A histidine in a loop of shikimate kinase from Thermomicrobia lies at the heart of this site, where two helices of a 68-residue minibinder meet the target. All structures and binding effects described here are computed predictions, and none has been measured.

Target sequence: MKIALVGGCGSGKTTIAAELKRAGHDAYIVGQEHSEVRTLWAVRSPEAVVYLHVTLDAVRERRGEHWPGWLYKKQQQRLKNAYEAADVLVNTAEQTVEESVEAILAMFPGDGDHESSAD

Starting binder: PPSPEELEELEELEEEIENLIEEVEKKDPETARILRIILNFVITSGNLIKYKVFLDIVAKILIKLAAQ

That histidine is the target's His34. Binder helix 1 runs past it and the target's Ile29 to Gly31, while helix 3 follows the loop through Val37 and reaches Leu40 and Val43.

## Variant 1: A59V

Binder Ala59, in helix 3, rests against the target's Val37. With valine here, the variant ranks far worse than the starting design. No reliable pose emerges, but a likely explanation is that the space fits a methyl group and cannot take a branched side chain.

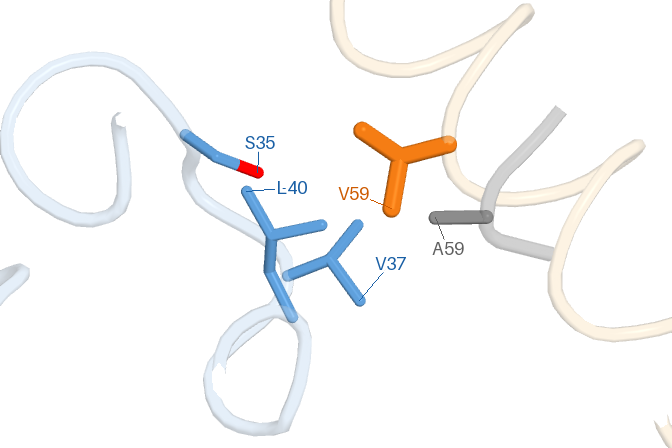
A59V beside target Ser35, Val37 and Leu40, with the old side chain in gray, the new one in orange and target residues in blue. Dashes in these pictures mark polar contacts in a single prediction; the text counts only contacts that most of the models share.

## Variant 2: L13K

Lysine replaces binder Leu13, which lies against the target's His34 from helix 1. The variant ranks worse. Lys13 still touches the histidine, so the cost may come from putting a charge where a nonpolar side chain covered the ring.

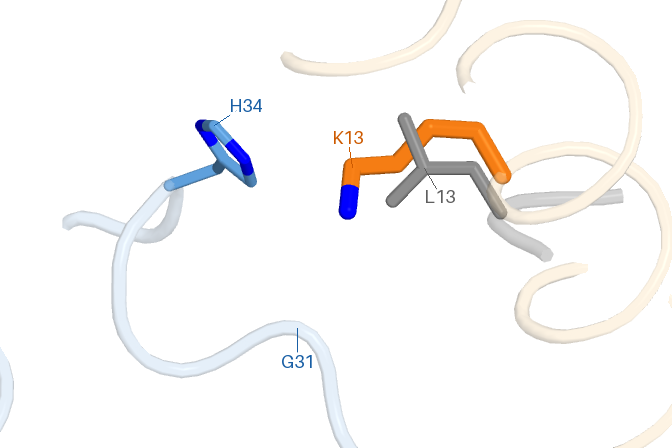
L13K with target Gly31 and His34.

## Variant 3: E15D, E16L, E23Q, D56M

Binder Glu15 and Glu23 only graze the target's Lys21 and Arg44, respectively. Glu16 contacts target Val30 and hydrogen-bonds to the Gly31 backbone, while Asp56 bonds to target Ser35 and the Glu36 backbone and touches Val37. Mutated at all four, the design ranks far worse and has no dependable pose. Leucine and methionine side chains cannot make those hydrogen bonds, a plausible cause, though no single mutation can be blamed.

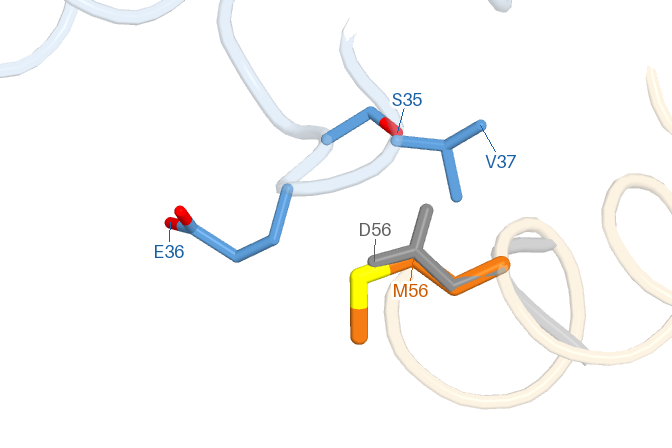
D56M laid onto the earlier design's pose, with target Ser35, Glu36 and Val37.

## Variant 4: E8M, E16H, E23V, I63Y

Binder Glu8 and Glu23 brush the target's Thr14 and Arg44, Glu16 bonds to its Gly31 backbone, and Ile63 leans on its Val43. This combination ranks far worse. The binder's placement becomes uncertain, perhaps because histidine cannot stand in for the glutamate or tyrosine crowds Val43, but the effects cannot be separated.

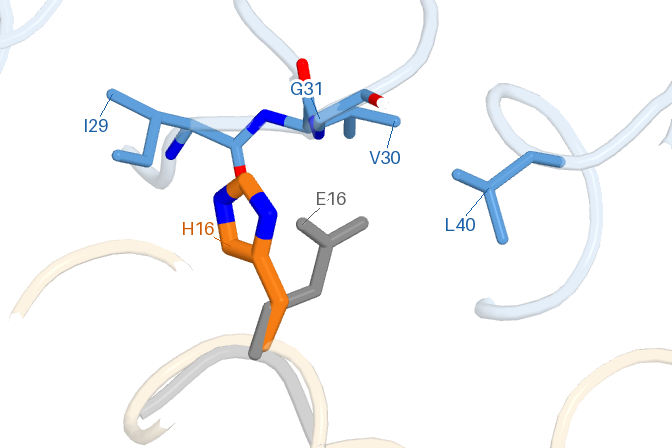
E16H laid onto the earlier design's pose, with target Ile29, Val30, Gly31 and Leu40.

## Variant 5: E16T

Here the only mutation is at binder Glu16, the partner of target Val30 and Gly31. Threonine ranks worse, and the complex is not modelled with confidence. Its hydroxyl can form hydrogen bonds, but the side chain is probably too short to reach the Gly31 backbone.

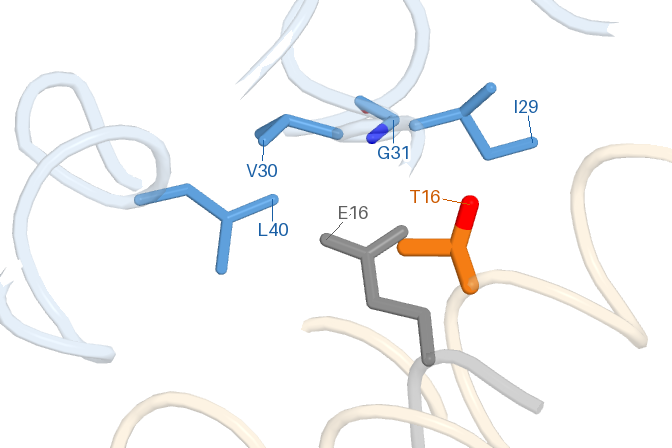
E16T with target Ile29, Val30, Gly31 and Leu40.

## Variant 6: E16L

Leucine now takes the place of binder Glu16 beside target Val30 and Gly31. The result ranks worse, with no trustworthy pose. Since neither a small polar residue nor a hydrophobic one substitutes, the position seems to need both the reach of glutamate and its ability to accept a hydrogen bond.

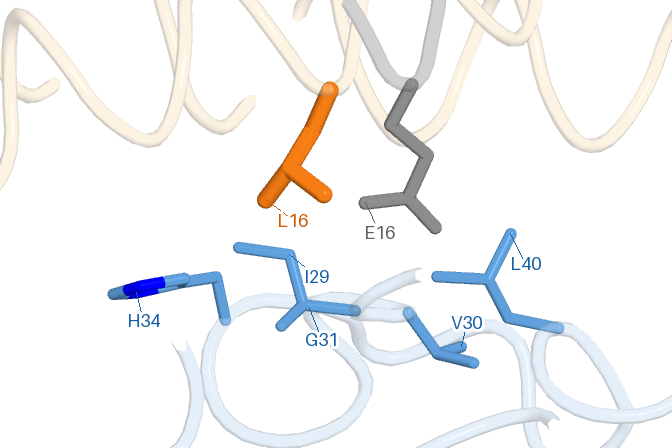
E16L with target Ile29, Val30, Gly31, His34 and Leu40.

## Variant 7: D56S

Binder Asp56, which hydrogen-bonds to the target's Ser35 and Glu36 backbone, becomes serine. This mutation alone ranks far worse and leaves the pose unresolved. A carboxylate can accept bonds from neighboring donors in a loop at once, which a lone hydroxyl probably cannot match.

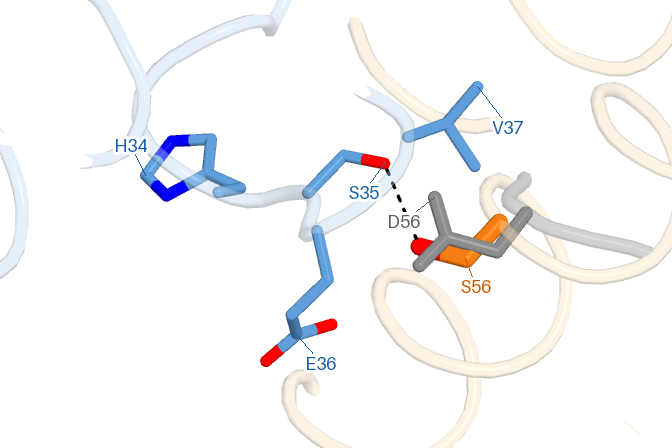
D56S with target His34, Ser35, Glu36 and Val37.

## Variant 8: E9K, E12S, E23P, I63L

Binder Glu9 hydrogen-bonds to target His34, and Glu12 bonds to target Thr14 while touching Ile29. Glu23 skims the target's Arg44, and Ile63 meets its Val43. Together the mutations rank worse.

Lys9 stays against His34 without the hydrogen bond, Ser12 loses Thr14 and hardly reaches Ile29, Pro23 has no lasting contact, and Leu63 keeps Val43. The lost bonds could be responsible, as could proline's tendency to disrupt a helix.

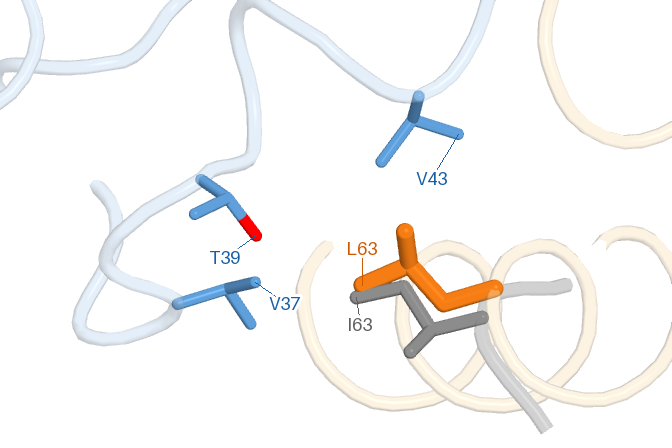
I63L with target Val37, Thr39 and Val43.

## Variant 9: P1G

Glycine replaces Pro1, at the binder's amino terminus, which has no stable contact with the target. The variant ranks better and becomes the best design so far, so P1G is carried forward. Gly1 makes no lasting contact either, and the interface does not explain the gain.

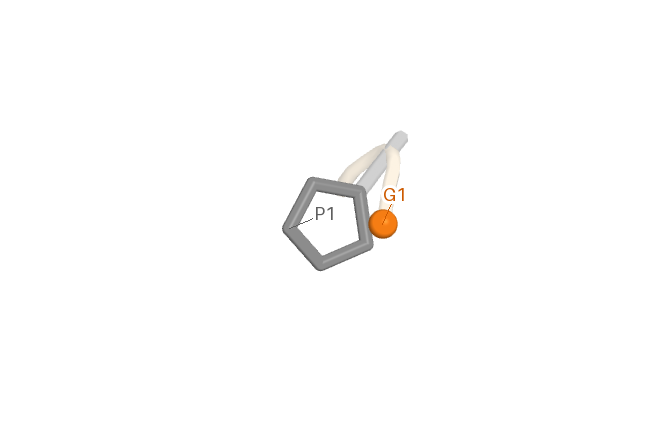
P1G, with no target residue near enough to be drawn.

## Variant 10: I63S

Binder Ile63, lying against the target's Val43, becomes serine. The design ranks far worse than the best design so far. Ser63 scarcely reaches the valine, which suggests that this end of helix 3 needs enough nonpolar bulk to cover it.

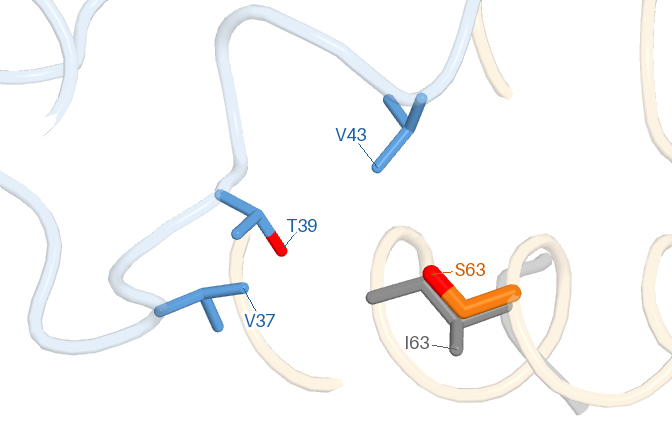
I63S with target Val37, Thr39 and Val43.

## Variant 11: K52E

This mutation reverses the charge of binder Lys52, a helix 3 residue resting on target His34. It ranks better, and K52E joins P1G in the best design so far.

Glu52 keeps the contact with His34, adds a hydrogen bond to it and forms a salt bridge with target Arg78. An acid probably suits the neighborhood of that arginine better than another positive charge does. Binder Glu9 also gains a salt bridge with target Arg63, although it now sits near the like charge of target Glu33.

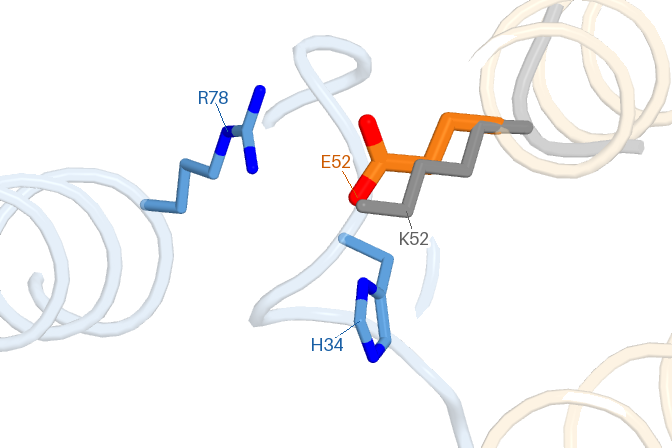
K52E with target His34 and Arg78.

## Variant 12: L48F

Binder Leu48, in helix 3, also touches the target's His34. Phenylalanine in its place ranks far worse. The contact persists and so offers no clear explanation, though a larger, rigid ring may fit poorly among the side chains around the histidine.

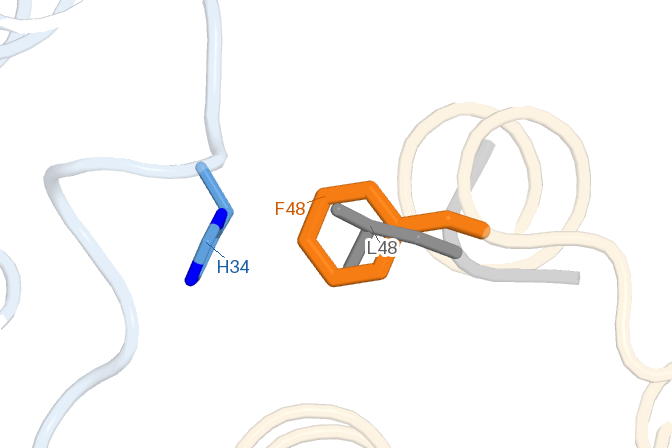
L48F with target His34.

## Variant 13: E5G, E12Q, L20F, L62Q

Binder Glu5, Leu20 and Leu62 touch the target's Arg63, Arg44 and Val43, respectively. Glu12 bonds to target Thr14, contacts Ile29 and lies near Glu33. With all four mutated, the variant ranks far worse and cannot be placed reliably. Glycine may loosen helix 1, phenylalanine may crowd its neighbors, and glutamine is a polar partner for a valine, but their shares are unknown.

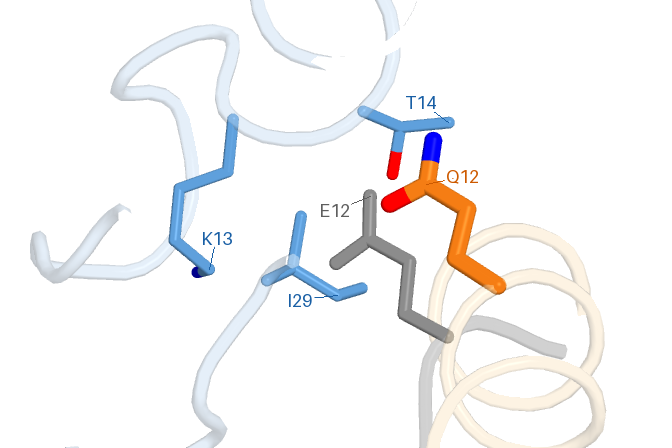
E12Q laid onto the earlier design's pose, with target Lys13, Thr14 and Ile29.

## Variant 14: E9Y

Binder Glu9 bonds to the target's His34, pairs with Arg63, touches Cys9 and sits close to Glu33. A tyrosine here ranks about the same and is not kept.

The pose shifts, with Tyr9 lying against target Cys9, His34, Trp67 and Leu71 and hydrogen-bonding to Arg78. Binder Glu5 moves from target Arg63 to His66 and Trp67, while binder Glu12 lets go of target Thr14 and Ile29. The gains and losses appear to cancel.

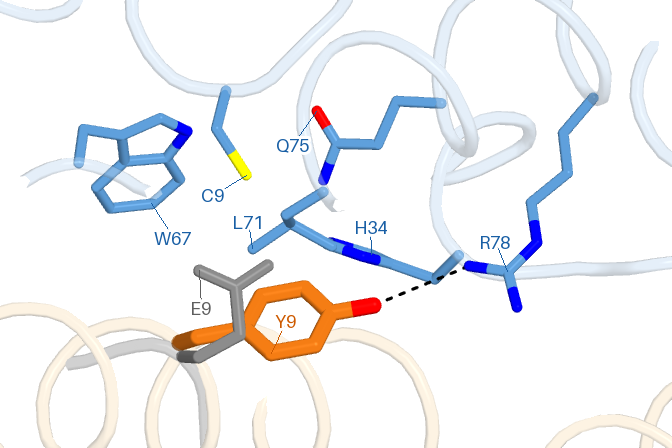
E9Y with the old binder laid onto the new pose, showing target Cys9, His34, Trp67, Leu71, Gln75 and Arg78.

## Variant 15: D56K

Lysine is placed at binder position 56, where aspartate bonds to target Ser35 and the Glu36 backbone. The variant ranks far worse, and no convincing pose is found. Lysine is long and donates hydrogen bonds, so, as with serine, the likely problem is the loss of a compact acceptor that fits the loop.

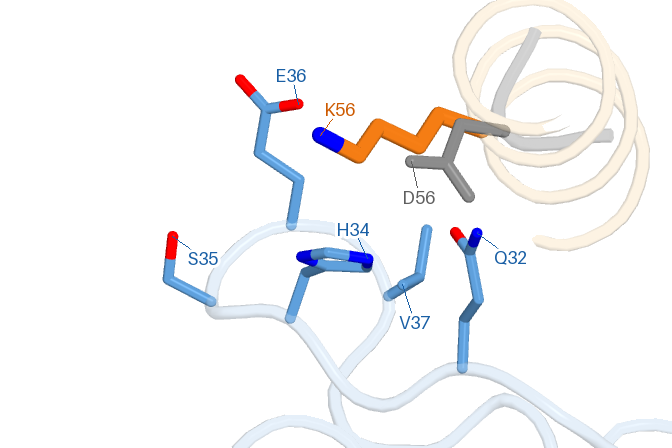
D56K with target Gln32, His34, Ser35, Glu36 and Val37.

## Variant 16: E30T

Binder Glu30, in helix 2, has no persistent contact with the target. Mutating it to threonine leaves the ranking essentially unchanged, and the glutamate stays. Thr30 does not engage the target either, which probably explains the indifference.

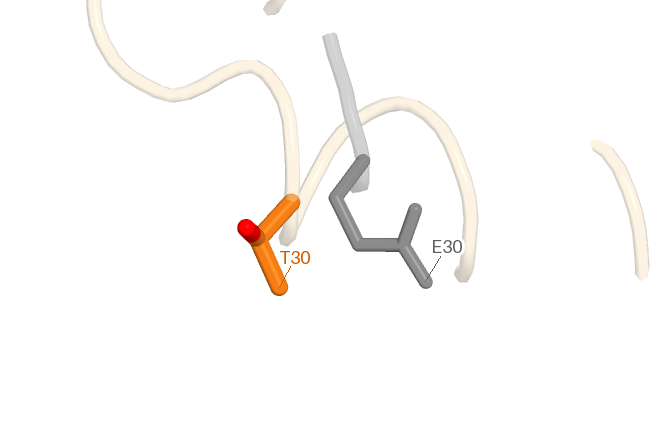
E30T, with no target residue close enough to show.

## Variant 17: E9D

Aspartate shortens binder Glu9, which contacts target Cys9, His34 and Arg63 near Glu33. The variant ranks about level with the best design so far and is not carried forward. Asp9 retains only the salt bridge with Arg63. Either the other contacts add little, or relief from the charge of Glu33 offsets their loss.

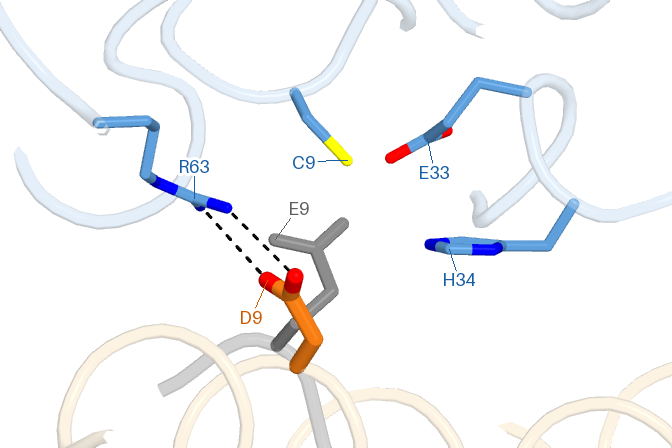
E9D with target Cys9, Glu33, His34 and Arg63.

## Variant 18: E5M, E9L, L13I, A66K

Binder Glu5 touches target Arg63, Glu9 engages target Cys9, His34 and Arg63, and Leu13 rests on His34, while Ala66 has no steady partner. The four mutations together rank better, and all are kept.

Met5 lies across the target's Trp67, Pro68 and Leu71, and Leu9 joins it on Leu71. Ile13 maintains the His34 contact, and Lys66 reaches target Val43. Binder Glu12 leaves target Thr14 and Ile29 to hydrogen-bond with His34 and pair with Arg63, and binder Asn19 loses target Arg44. The gain plausibly comes from covering a hydrophobic patch while Glu12 takes over the polar role of Glu9, though no mutation is tested separately.

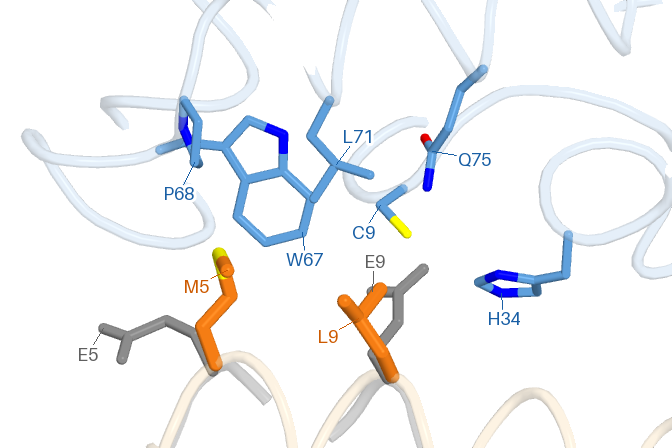
E9L and E5M with the old binder laid onto the new pose, showing target Cys9, His34, Trp67, Pro68, Leu71 and Gln75.

## The final design

Variant 18 is the best overall, carrying P1G, E5M, E9L, L13I, K52E and A66K. It ranks far better than the starting design, and its interface is predicted with confidence.

Final binder: GPSPMELELLEEIEEEIENLIEEVEKKDPETARILRIILNFVITSGNLIKYEVFLDIVAKILIKLKAQ

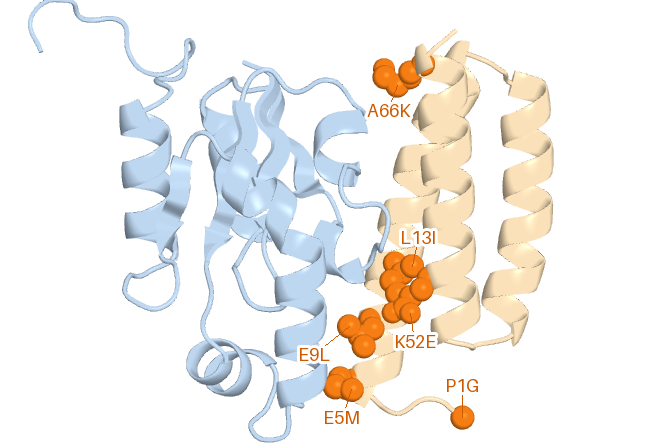
The whole final complex, with the target in pale blue, the binder in pale orange and side chains that differ from the start as orange spheres.

## What this target wants

The predictions favor acidic binder side chains at specific points around the target's His34 loop. Asp56 bonds to target Ser35 and the Glu36 backbone, and Glu16 to the Gly31 backbone, and every variant that replaces either ranks worse or far worse. Position 52 does better with glutamate than lysine, facing target Arg78. In the final model, binder Glu8 and Glu12 pair with target Arg63, and Glu12 also bonds to His34.

Around these polar contacts, the predictions favor nonpolar side chains of fitting size. That means a small Ala59 against target Val37, Leu62 and Ile63 over target Val43, and aliphatic residues at binder positions 13, 48 and 55 near His34. Met5 and Leu9 extend the interface to the target's Trp67, Pro68 and Leu71, although their support comes only from a combined variant, and position 9 also tolerates tyrosine or aspartate. Glycine is preferred to proline at position 1 for no evident reason.

The binder mutations to avoid, on these predictions, are those that remove the carboxylate at 16 or 56, add bulk at 48 or 59, put lysine at 13, or leave a small polar residue at 63.